Sequence changes in a minibinder against signal peptidase I

A tryptophan in a loop marks this site on signal peptidase I from Actinomycetes, the enzyme that cuts signal peptides from exported proteins. The site also takes in a highly charged loop and the proline-rich end of the chain. The binder has 84 residues. All structures here, and all verdicts on whether a mutation strengthens or weakens binding, come from computation rather than measurement.

Target sequence: MPHDDAPTAPHSAPTHADKPAAAAHAGEPLDAAAHVGRPVPDATVYVGKADLDAPGEQGWLLGHFRPPDDPRHSTDVEIKWGRHPKGDRRAQWVTGEERTALLILISGRFHVELPDRTVVLTEPGDYVVWGKGVDHSWLAEQESVVLTVRWPSVAGYKVPPPE

Starting binder: MKIKNKKYQKDFKKLKKTLKKIHGDKPYELYLDVSIGGLALDFDDSITEKEKEKSYKALRKFNKKWFPHGPFSSEELEELQEED

Computed backbone of the complex, before any changes:
Amino acid sequence: MPHDDAPTAPHSAPTHADKPAAAAHAGEPLDAAAHVGRPVPDATVYVGKADLDAPGEQGWLLGHFRPPDDPRHSTDVEIKWGRHPKGDRRAQWVTGEERTALLILISGRFHVELPDRTVVLTEPGDYVVWGKGVDHSWLAEQESVVLTVRWPSVAGYKVPPPE
Amino acid sequence: MKIKNKKYQKDFKKLKKTLKKIHGDKPYELYLDVSIGGLALDFDDSITEKEKEKSYKALRKFNKKWFPHGPFSSEELEELQEED
């Protein structure tokens, strides 16, 4: 469910806009005097938590479906945060996909099913990339978290909604 | 695709009524976006930002319940085709 991401009318959930910018590391504070006159406008930075942002958007964090003035808007790339309970699997294989995808394991044990083999991701940082036209599916052997990056980010196939 | 599950049918009818009320006489297209795995809308150019936000809220609620992980799994589809 891309709540704020009907393809032409992305919803920038206001609940995420009130998060402050996070420091890049938990170490030394920046010298405030060195940064006089360089405020970061709210509209150019978004700080979020994937486990809070993703469930209402079917895993999607970033892509063409965000409002054009949202830092999470992009037509170059779309990013999905997938938290999968044990045993979760895709109902059917993806076919006809013209985009390239990278899927990287954050935690758990996750299978990427390809036409002639299955790639089993077992340690954080294990990843797979597949190109245009590669049919695929997946299975979460254990509760798993995966990050998917797919490009380009364009409006997908439109099919009649199930009624 | 036709869905026999009455709870789904009721929720889908409610979604359509809500969207019609928000859009009034403005045209819109409701579809399943297979790229993102949920229902989406094409809006009329004249739609206001408030109307977009309301439509989006309704879609998010529906998609969270019925498409939490993308298109239906085989098991989910079988369950939705069972009669009440």
């Amino acid at each position: 469910m891309p709540h704020d991401d009907a393809p032409t009318a992305p919803h920038s959930a206001p609940t995420h806009a009130d998060k402050p910018a996070a420091a890049a590391h938990a170490g030394e504070p920046l010298d405030a005097a060195a940064h006089v006159g360089r405020p970061v406008p709210d509209a150019t930075v978004y700080v979020g938590k994937a486990d809070l942002d993703a469930p209402g958007e079917q895993g999607w964090l970033l892509g063409h479906f965000r409002p054009p003035d949202d830092p999470r808007h992009s037509t170059d790339v779309e990013i999905k945060w997938g938290r999968h309970p044990k045993g979760d699997r895709r109902a059917q294989w993806v076919t006809g996909e013209e985009r390239t995808a990278l899927l990287i394991l954050i935690s758990g044990r996750f299978h990427v099913e390809l036409p002639d083999r299955t790639v089993v991701l077992t340690e954080p940082g294990d990843y797979v990339v597949w190109g245009k036209g590669v049919d695929h599916s997946w299975l979460a052997e254990q509760e798993s978290v995966v990050l998917t990056v797919r490009w380009p980010s364009v409006a997908g196939y439109k099919v009649p909604p199930p009624e | 695709m036709k869905i026999k599950n009455k709870k789904y049918q009721k929720d889908f009818k409610k979604l359509k009524k809500t969207l019609k009320k928000i859009h009034g006489d403005k045209p819109y297209e409701l579809y399943l976006d297979v790229s993102i795995g949920g229902l989406a809308l094409d809006f009329d150019d004249s739609i206001t930002e408030k109307e977009k936000e309301k439509s989006y809220k309704a879609l998010r609620k529906f998609n969270k319940k019925w498409f939490p992980h993308g298109p239906f799994s085989s098991e989910e589809l079988e369950e939705l085709q069972e009669e009440d």

Each variant is built on and compared with the parent sequence, meaning the best design up to that point.

The first variant has arginine in place of Ile36 and lysine in place of Glu75. Ile36, in a binder loop, rests against target Phe65 and hydrogen-bonds through its backbone to Trp60. Glu75, in the binder's third helix, has no lasting contact. The pair is strongly favored by the calculation and is carried forward. In a shifted pose, Arg36 keeps the old contacts, lies against target Trp60, and adds a salt bridge to Glu57 and a hydrogen bond to Gln58. Lys75 settles against target Gly87 and Asp88, bonding to the latter through its backbone. Positive charge plausibly suits both acidic neighborhoods, though the credit cannot be divided.

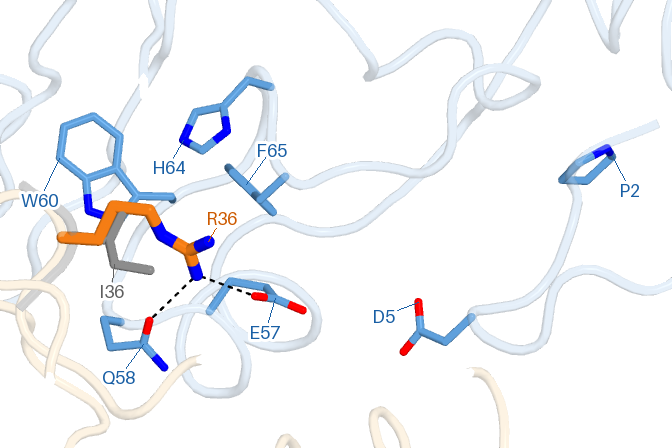
Arginine (orange) in place of binder Ile36 (gray), with target residues in blue, including Glu57, Gln58, Trp60 and Phe65. Here and below, any dashes link polar atoms that lie close in one sampled model; the discussion ignores those that don't recur across predictions.

Next comes proline in place of Asp33, a residue of the binder's first strand that hydrogen-bonds to the backbone of target Gly156. This is predicted to be very harmful, and no reliable pose emerges. Its neighbors, Leu32 and Val34, pair backbone to backbone with target Val159 and Tyr157, so a rigid proline lacking an amide hydrogen probably distorts that stretch.

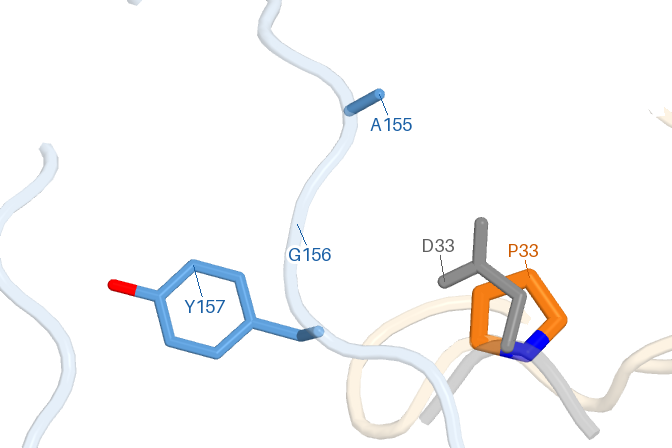
Proline in place of binder Asp33, beside target Ala155, Gly156 and Tyr157.

Asparagine in place of His69 alters a binder loop residue that hydrogen-bonds to the backbone of target Arg83. The mutation is expected to help and joins the parent sequence. Asn69 keeps that bond, fits against target His84 and bonds through its own backbone to Lys80, while binder Pro68 gains a backbone bond with target Gly59. The smaller polar side chain may let the loop seat more closely.

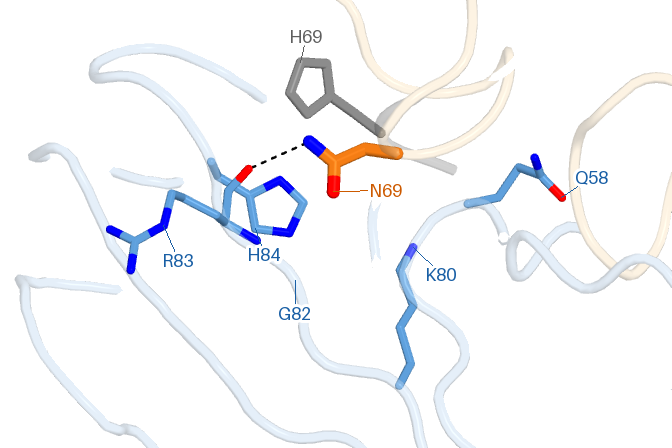
Asparagine in place of binder His69, with target Lys80, Arg83 and His84.

Another variant combines arginine in place of Gly37 with aspartate in place of Ser74. Gly37, in the binder's second strand, only grazes target Gln58, whereas Ser74, in the third helix, hydrogen-bonds to target Asp88 and the backbone of Arg89. The calculation strongly disfavors the pair and cannot place the binder with confidence. Arginine may not fit where glycine does, and aspartate may repel Asp88; either could suffice.

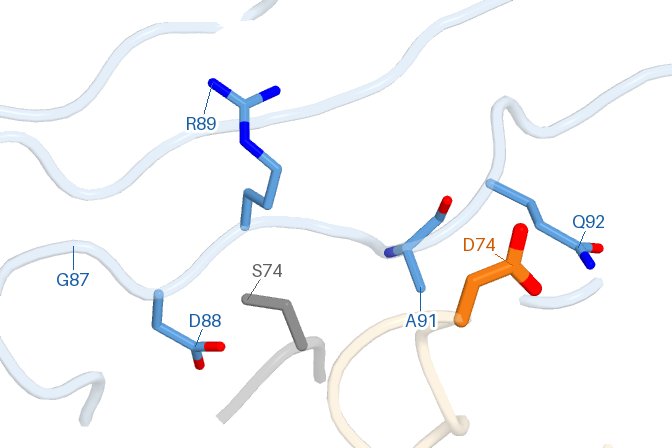
Aspartate in place of binder Ser74, with the variant overlaid on the parent's pose near target Asp88, Arg89 and Ala91.

Tyrosine in place of Met1 changes the binder's first residue, which brushes target Pro162 and Glu163. This is expected to hurt badly. Tyr1 lies against Pro162, but the pose moves, and binder Arg60, Lys64 and Pro68 lose contacts with target Gly56, Pro55 and Gly59, respectively. Accommodating the ring may pull the binder away from that loop.

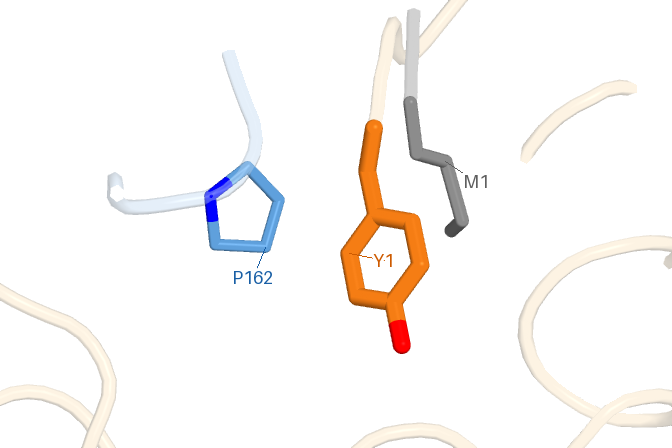
Tyrosine in place of binder Met1 near target Pro162, with the old binder overlaid on the new pose.

Phenylalanine in place of Leu32 enlarges a binder strand residue that pairs with the backbone of target Val159 and nestles against Val159 and Pro162. It is strongly disfavored by the calculation. Phe32 keeps the same partners, so the local contacts do not explain the result. Farther off, binder Phe72 leaves target Arg90 and binder Ser74 loses its bonds to target Asp88, perhaps an indirect cost of the extra bulk.

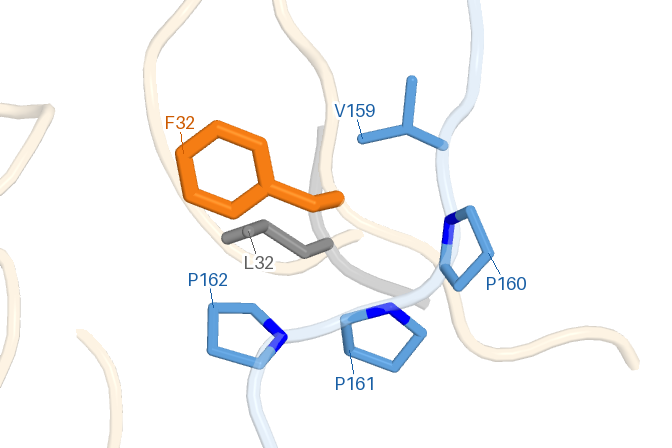
Phenylalanine in place of binder Leu32, alongside target Val159 through Pro162.

Glycine in place of Asn69 revisits the binder loop residue that now engages target Lys80, Arg83 and His84. The mutation is predicted to be very harmful. Gly69 holds no stable contact, the pose shifts, and the bonds from binder Pro68 to target Gly59 and from binder Ser74 to target Asp88 disappear. Losing the side chain and gaining flexibility probably loosen the whole segment.

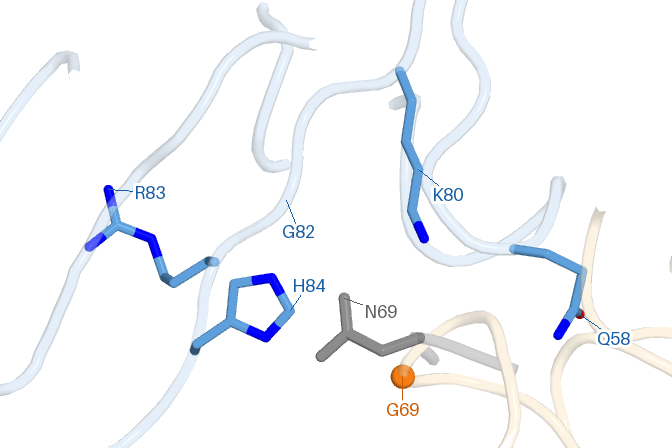
Glycine in place of binder Asn69, with target Lys80, Gly82, Arg83 and His84.

Aspartate in place of Phe72 comes together with tryptophan in place of Lys75. The binder's loop residue Phe72 leans on target Arg90 and shares a backbone bond with Ala91, while Lys75 lies along target Pro85, Gly87 and Asp88. The combination is expected to hurt greatly. Asp72 forms salt bridges with target Lys80 and Arg90 and a hydrogen bond to Trp138, but Trp75 only skims target Ala91. The pose changes, and binder Lys64, Pro68 and Asn69 lose contacts. The new charge pairs apparently fail to repay these losses.

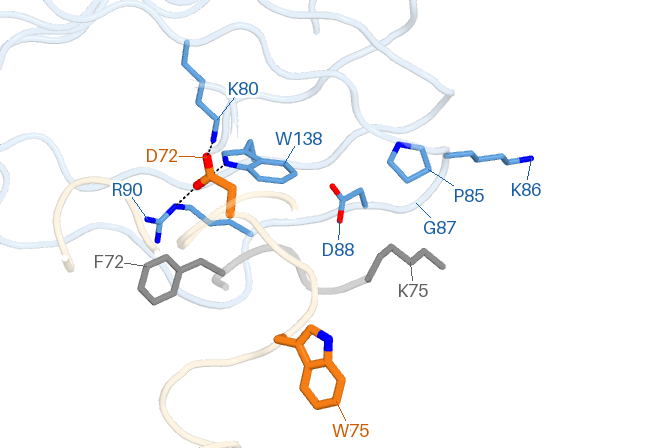
Aspartate in place of binder Phe72 and tryptophan in place of Lys75, with target Lys80, Pro85, Asp88, Arg90 and Trp138.

The next variant has isoleucine in place of Arg36, a reversion, and arginine in place of Lys64. Arg36 pairs with target Glu57 and rests on Trp60 and Phe65; Lys64, in the binder's second helix, touches target Pro55. The variant is heavily disfavored by the calculation. Ile36 still meets both aromatic rings, but the salt bridge to Glu57 passes to binder Arg64, and the pose shifts. Reaching Glu57 from the helix may be a poor substitute, although the mutations are not tested separately.

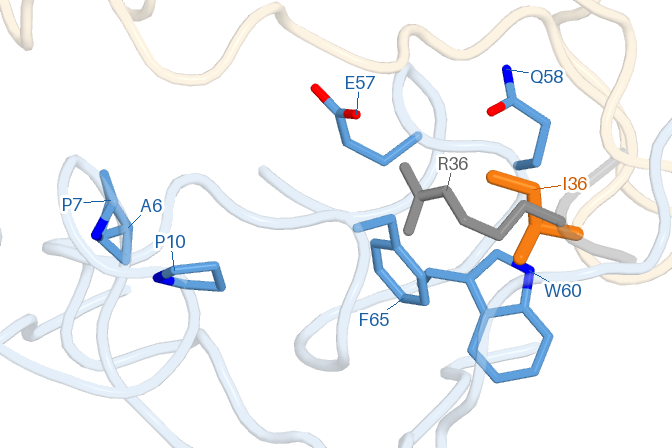
Isoleucine in place of binder Arg36, with target Glu57, Gln58, Trp60 and Phe65.

Arginine in place of Tyr31 is paired with glutamine in place of Lys64. Tyr31, in the binder's first strand, lies against target Lys158, and Lys64 against target Pro55. Together they are predicted to be very harmful. Arg31 still touches Lys158, but binder Glu29 loses its salt bridge to that lysine, and Gln64 scarcely reaches the target in the altered pose. A positive charge beside Lys158 is a plausible cause, as is the weaker contact at Pro55.

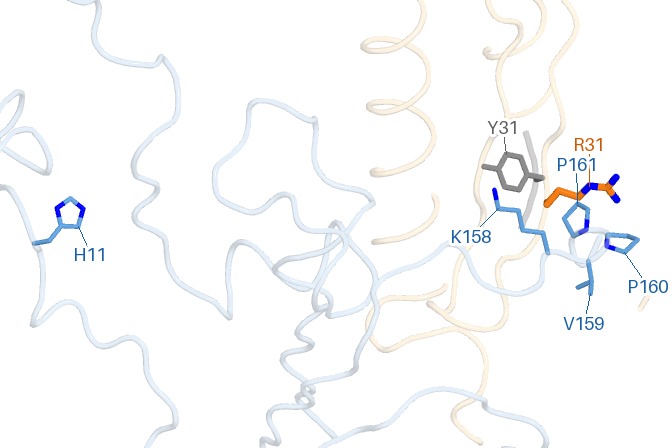
Arginine in place of binder Tyr31, near target Lys158 through Pro161.

Arginine in place of Lys75 keeps the charge of the binder residue lying along target Pro85, Gly87 and Asp88. It is expected to hurt considerably. Arg75 makes only glancing contact with Pro85 and Asp88, and binder Asn69, Phe72 and Ser74 also lose contacts. Shape seems to matter here, with slender lysine fitting where arginine's broad tip does not.

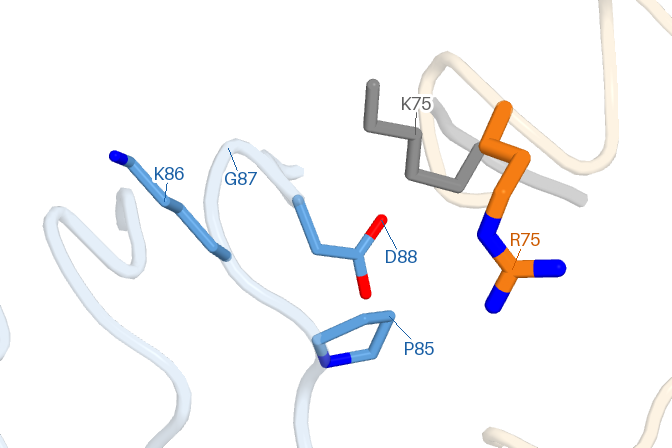
Arginine in place of binder Lys75, beside target Pro85 through Asp88.

Glutamate in place of Leu39 affects the binder's second strand, where the leucine sits against target Pro161. The mutation is strongly disfavored by the calculation, which finds no trustworthy pose. The likely reason is the cost of putting a charge into a nonpolar contact.

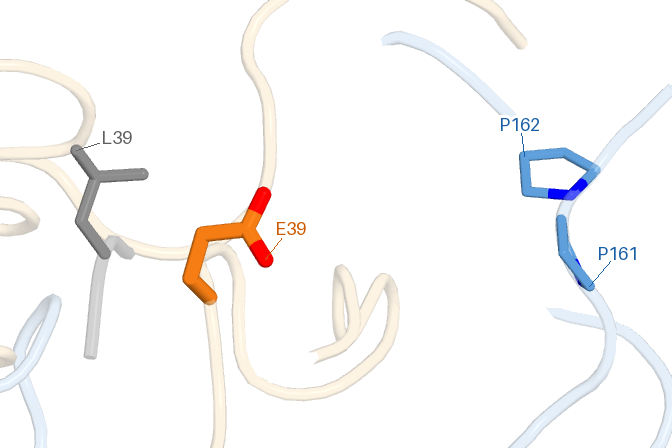
Glutamate in place of binder Leu39, with target Pro161 and Pro162.

Aspartate in place of Glu49, in the binder's second helix, accompanies alanine in place of Pro71, in a loop. Neither original residue touches the target consistently. The pair is predicted to be helpful, and both mutations enter the parent sequence. The new residues make no lasting contact either, so contacts do not explain the gain. Alanine might relax the loop between binder Asn69 and Phe72, but its effect is not isolated.

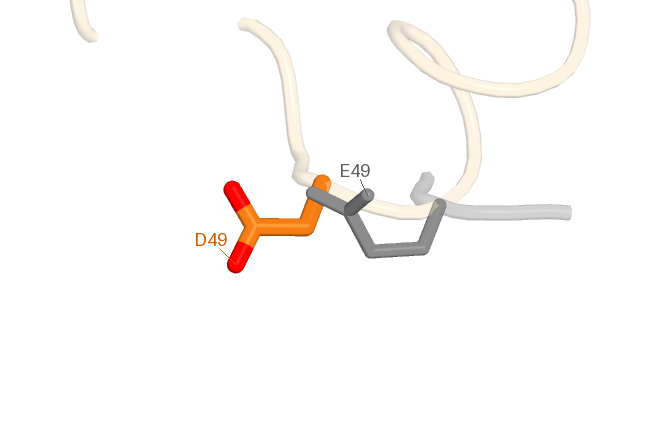
Aspartate in place of binder Glu49, with no target residue near enough to show.

Leucine in place of Met1 is tried with glutamine in place of Asn69. In the parent sequence, Met1 grazes target Glu163, and Asn69 engages target Lys80, Arg83 and His84. This variant is expected to hurt. Leu1 remains marginal, while Gln69 keeps the hydrogen bonds but no longer rests on His84. Glutamine may be too long for a snug fit, though the leucine could also contribute.

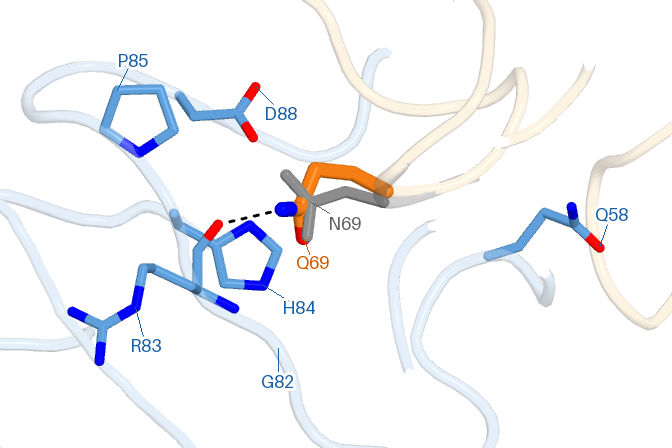
Glutamine in place of binder Asn69, with target Arg83, His84 and Pro85.

Phenylalanine in place of Tyr8 is combined with aspartate in place of Phe72. Tyr8, in the binder's first helix, lies on target Pro162 and hydrogen-bonds to its backbone; Phe72 meets target Arg90 and Ala91. The pair is predicted to be very harmful. Phe8, lacking the hydroxyl, has no persistent contact, and binder Ile3, Phe12 and Lys16 all release target Glu163. Asp72 again forms salt bridges with target Lys80 and Arg90. The hydroxyl may help position the target's tail, but the aspartate may share the blame.

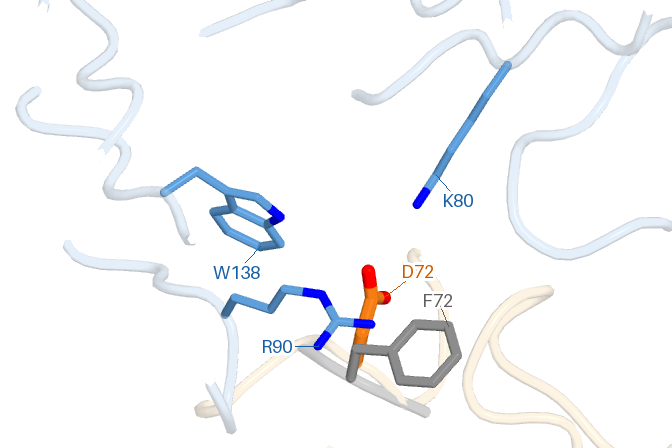
Aspartate in place of binder Phe72, with target Lys80, Arg90 and Trp138.

Methionine in place of Arg36 comes with isoleucine in place of Leu39. Arg36 engages target Glu57, Gln58, Trp60 and Phe65, and Leu39 touches target Pro161. The variant is disfavored by the calculation. Ile39 still meets Pro161 and Met36 retains Trp60 and Phe65, but the links from position 36 to Glu57 and Gln58 are gone, as is the bond from binder Asp33 to target Gly156. The loss of arginine's polar tip is a likely cause, although isoleucine's branching may also matter.

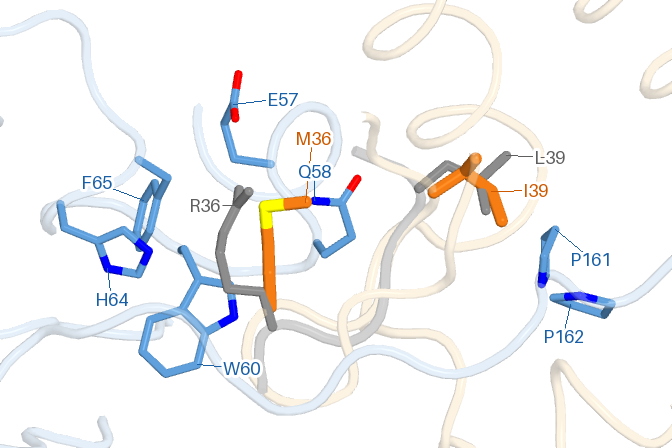
Methionine in place of binder Arg36 and isoleucine in place of Leu39, with target Glu57, Gln58, Trp60, Phe65 and Pro161.

The best design overall carries Arg36, Asp49, Asn69, Ala71 and Lys75. The calculation strongly favors it over the starting binder, and its interface is predicted with confidence.

Final binder: MKIKNKKYQKDFKKLKKTLKKIHGDKPYELYLDVSRGGLALDFDDSITDKEKEKSYKALRKFNKKWFPNGAFSSKELEELQEED

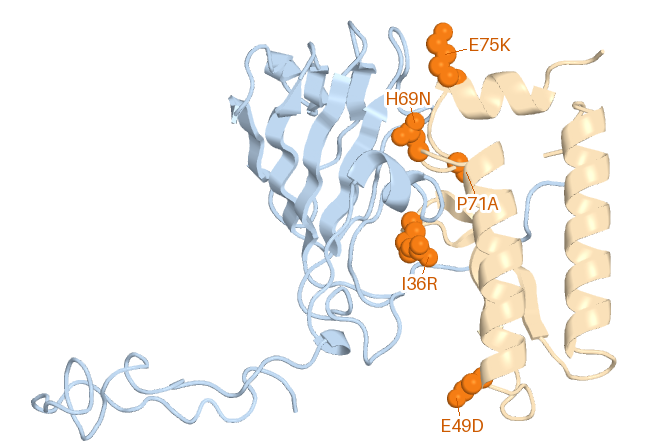
The whole final complex, with the target pale blue, the binder pale orange and the side chains that differ from the start as orange spheres.

The predictions favor a binder that holds the target's tail and two of its loops at once. Along the tail, from Gly156 to Glu163, they favor backbone pairing through binder Leu32 and Val34, a nonpolar Leu39 against target Pro161, and Tyr8 bonded to target Pro162. Charges there are matched, with binder Glu29 and Asp42 facing target Lys158 and binder Lys16 facing target Glu163.

At the target's Trp60 loop, the preferred designs have arginine at binder position 36, long enough to lie on the aromatic rings while pairing with Glu57, and retain Lys64 against target Pro55. For the target stretch from Lys80 to Ala91, they offer a compact amide at 69, an aromatic ring at 72, a small hydrogen-bonding serine at 74, and lysine rather than arginine at 75. The side-chain preferences at 8, 36, 64, 72 and 74 rest on paired mutations and are less certain.

The predictions argue against proline at binder position 33, aromatic bulk at 1 or 32, a negative charge at 39 and glycine at 69. They also give no net reward for new salt bridges in variants that give up established contacts elsewhere.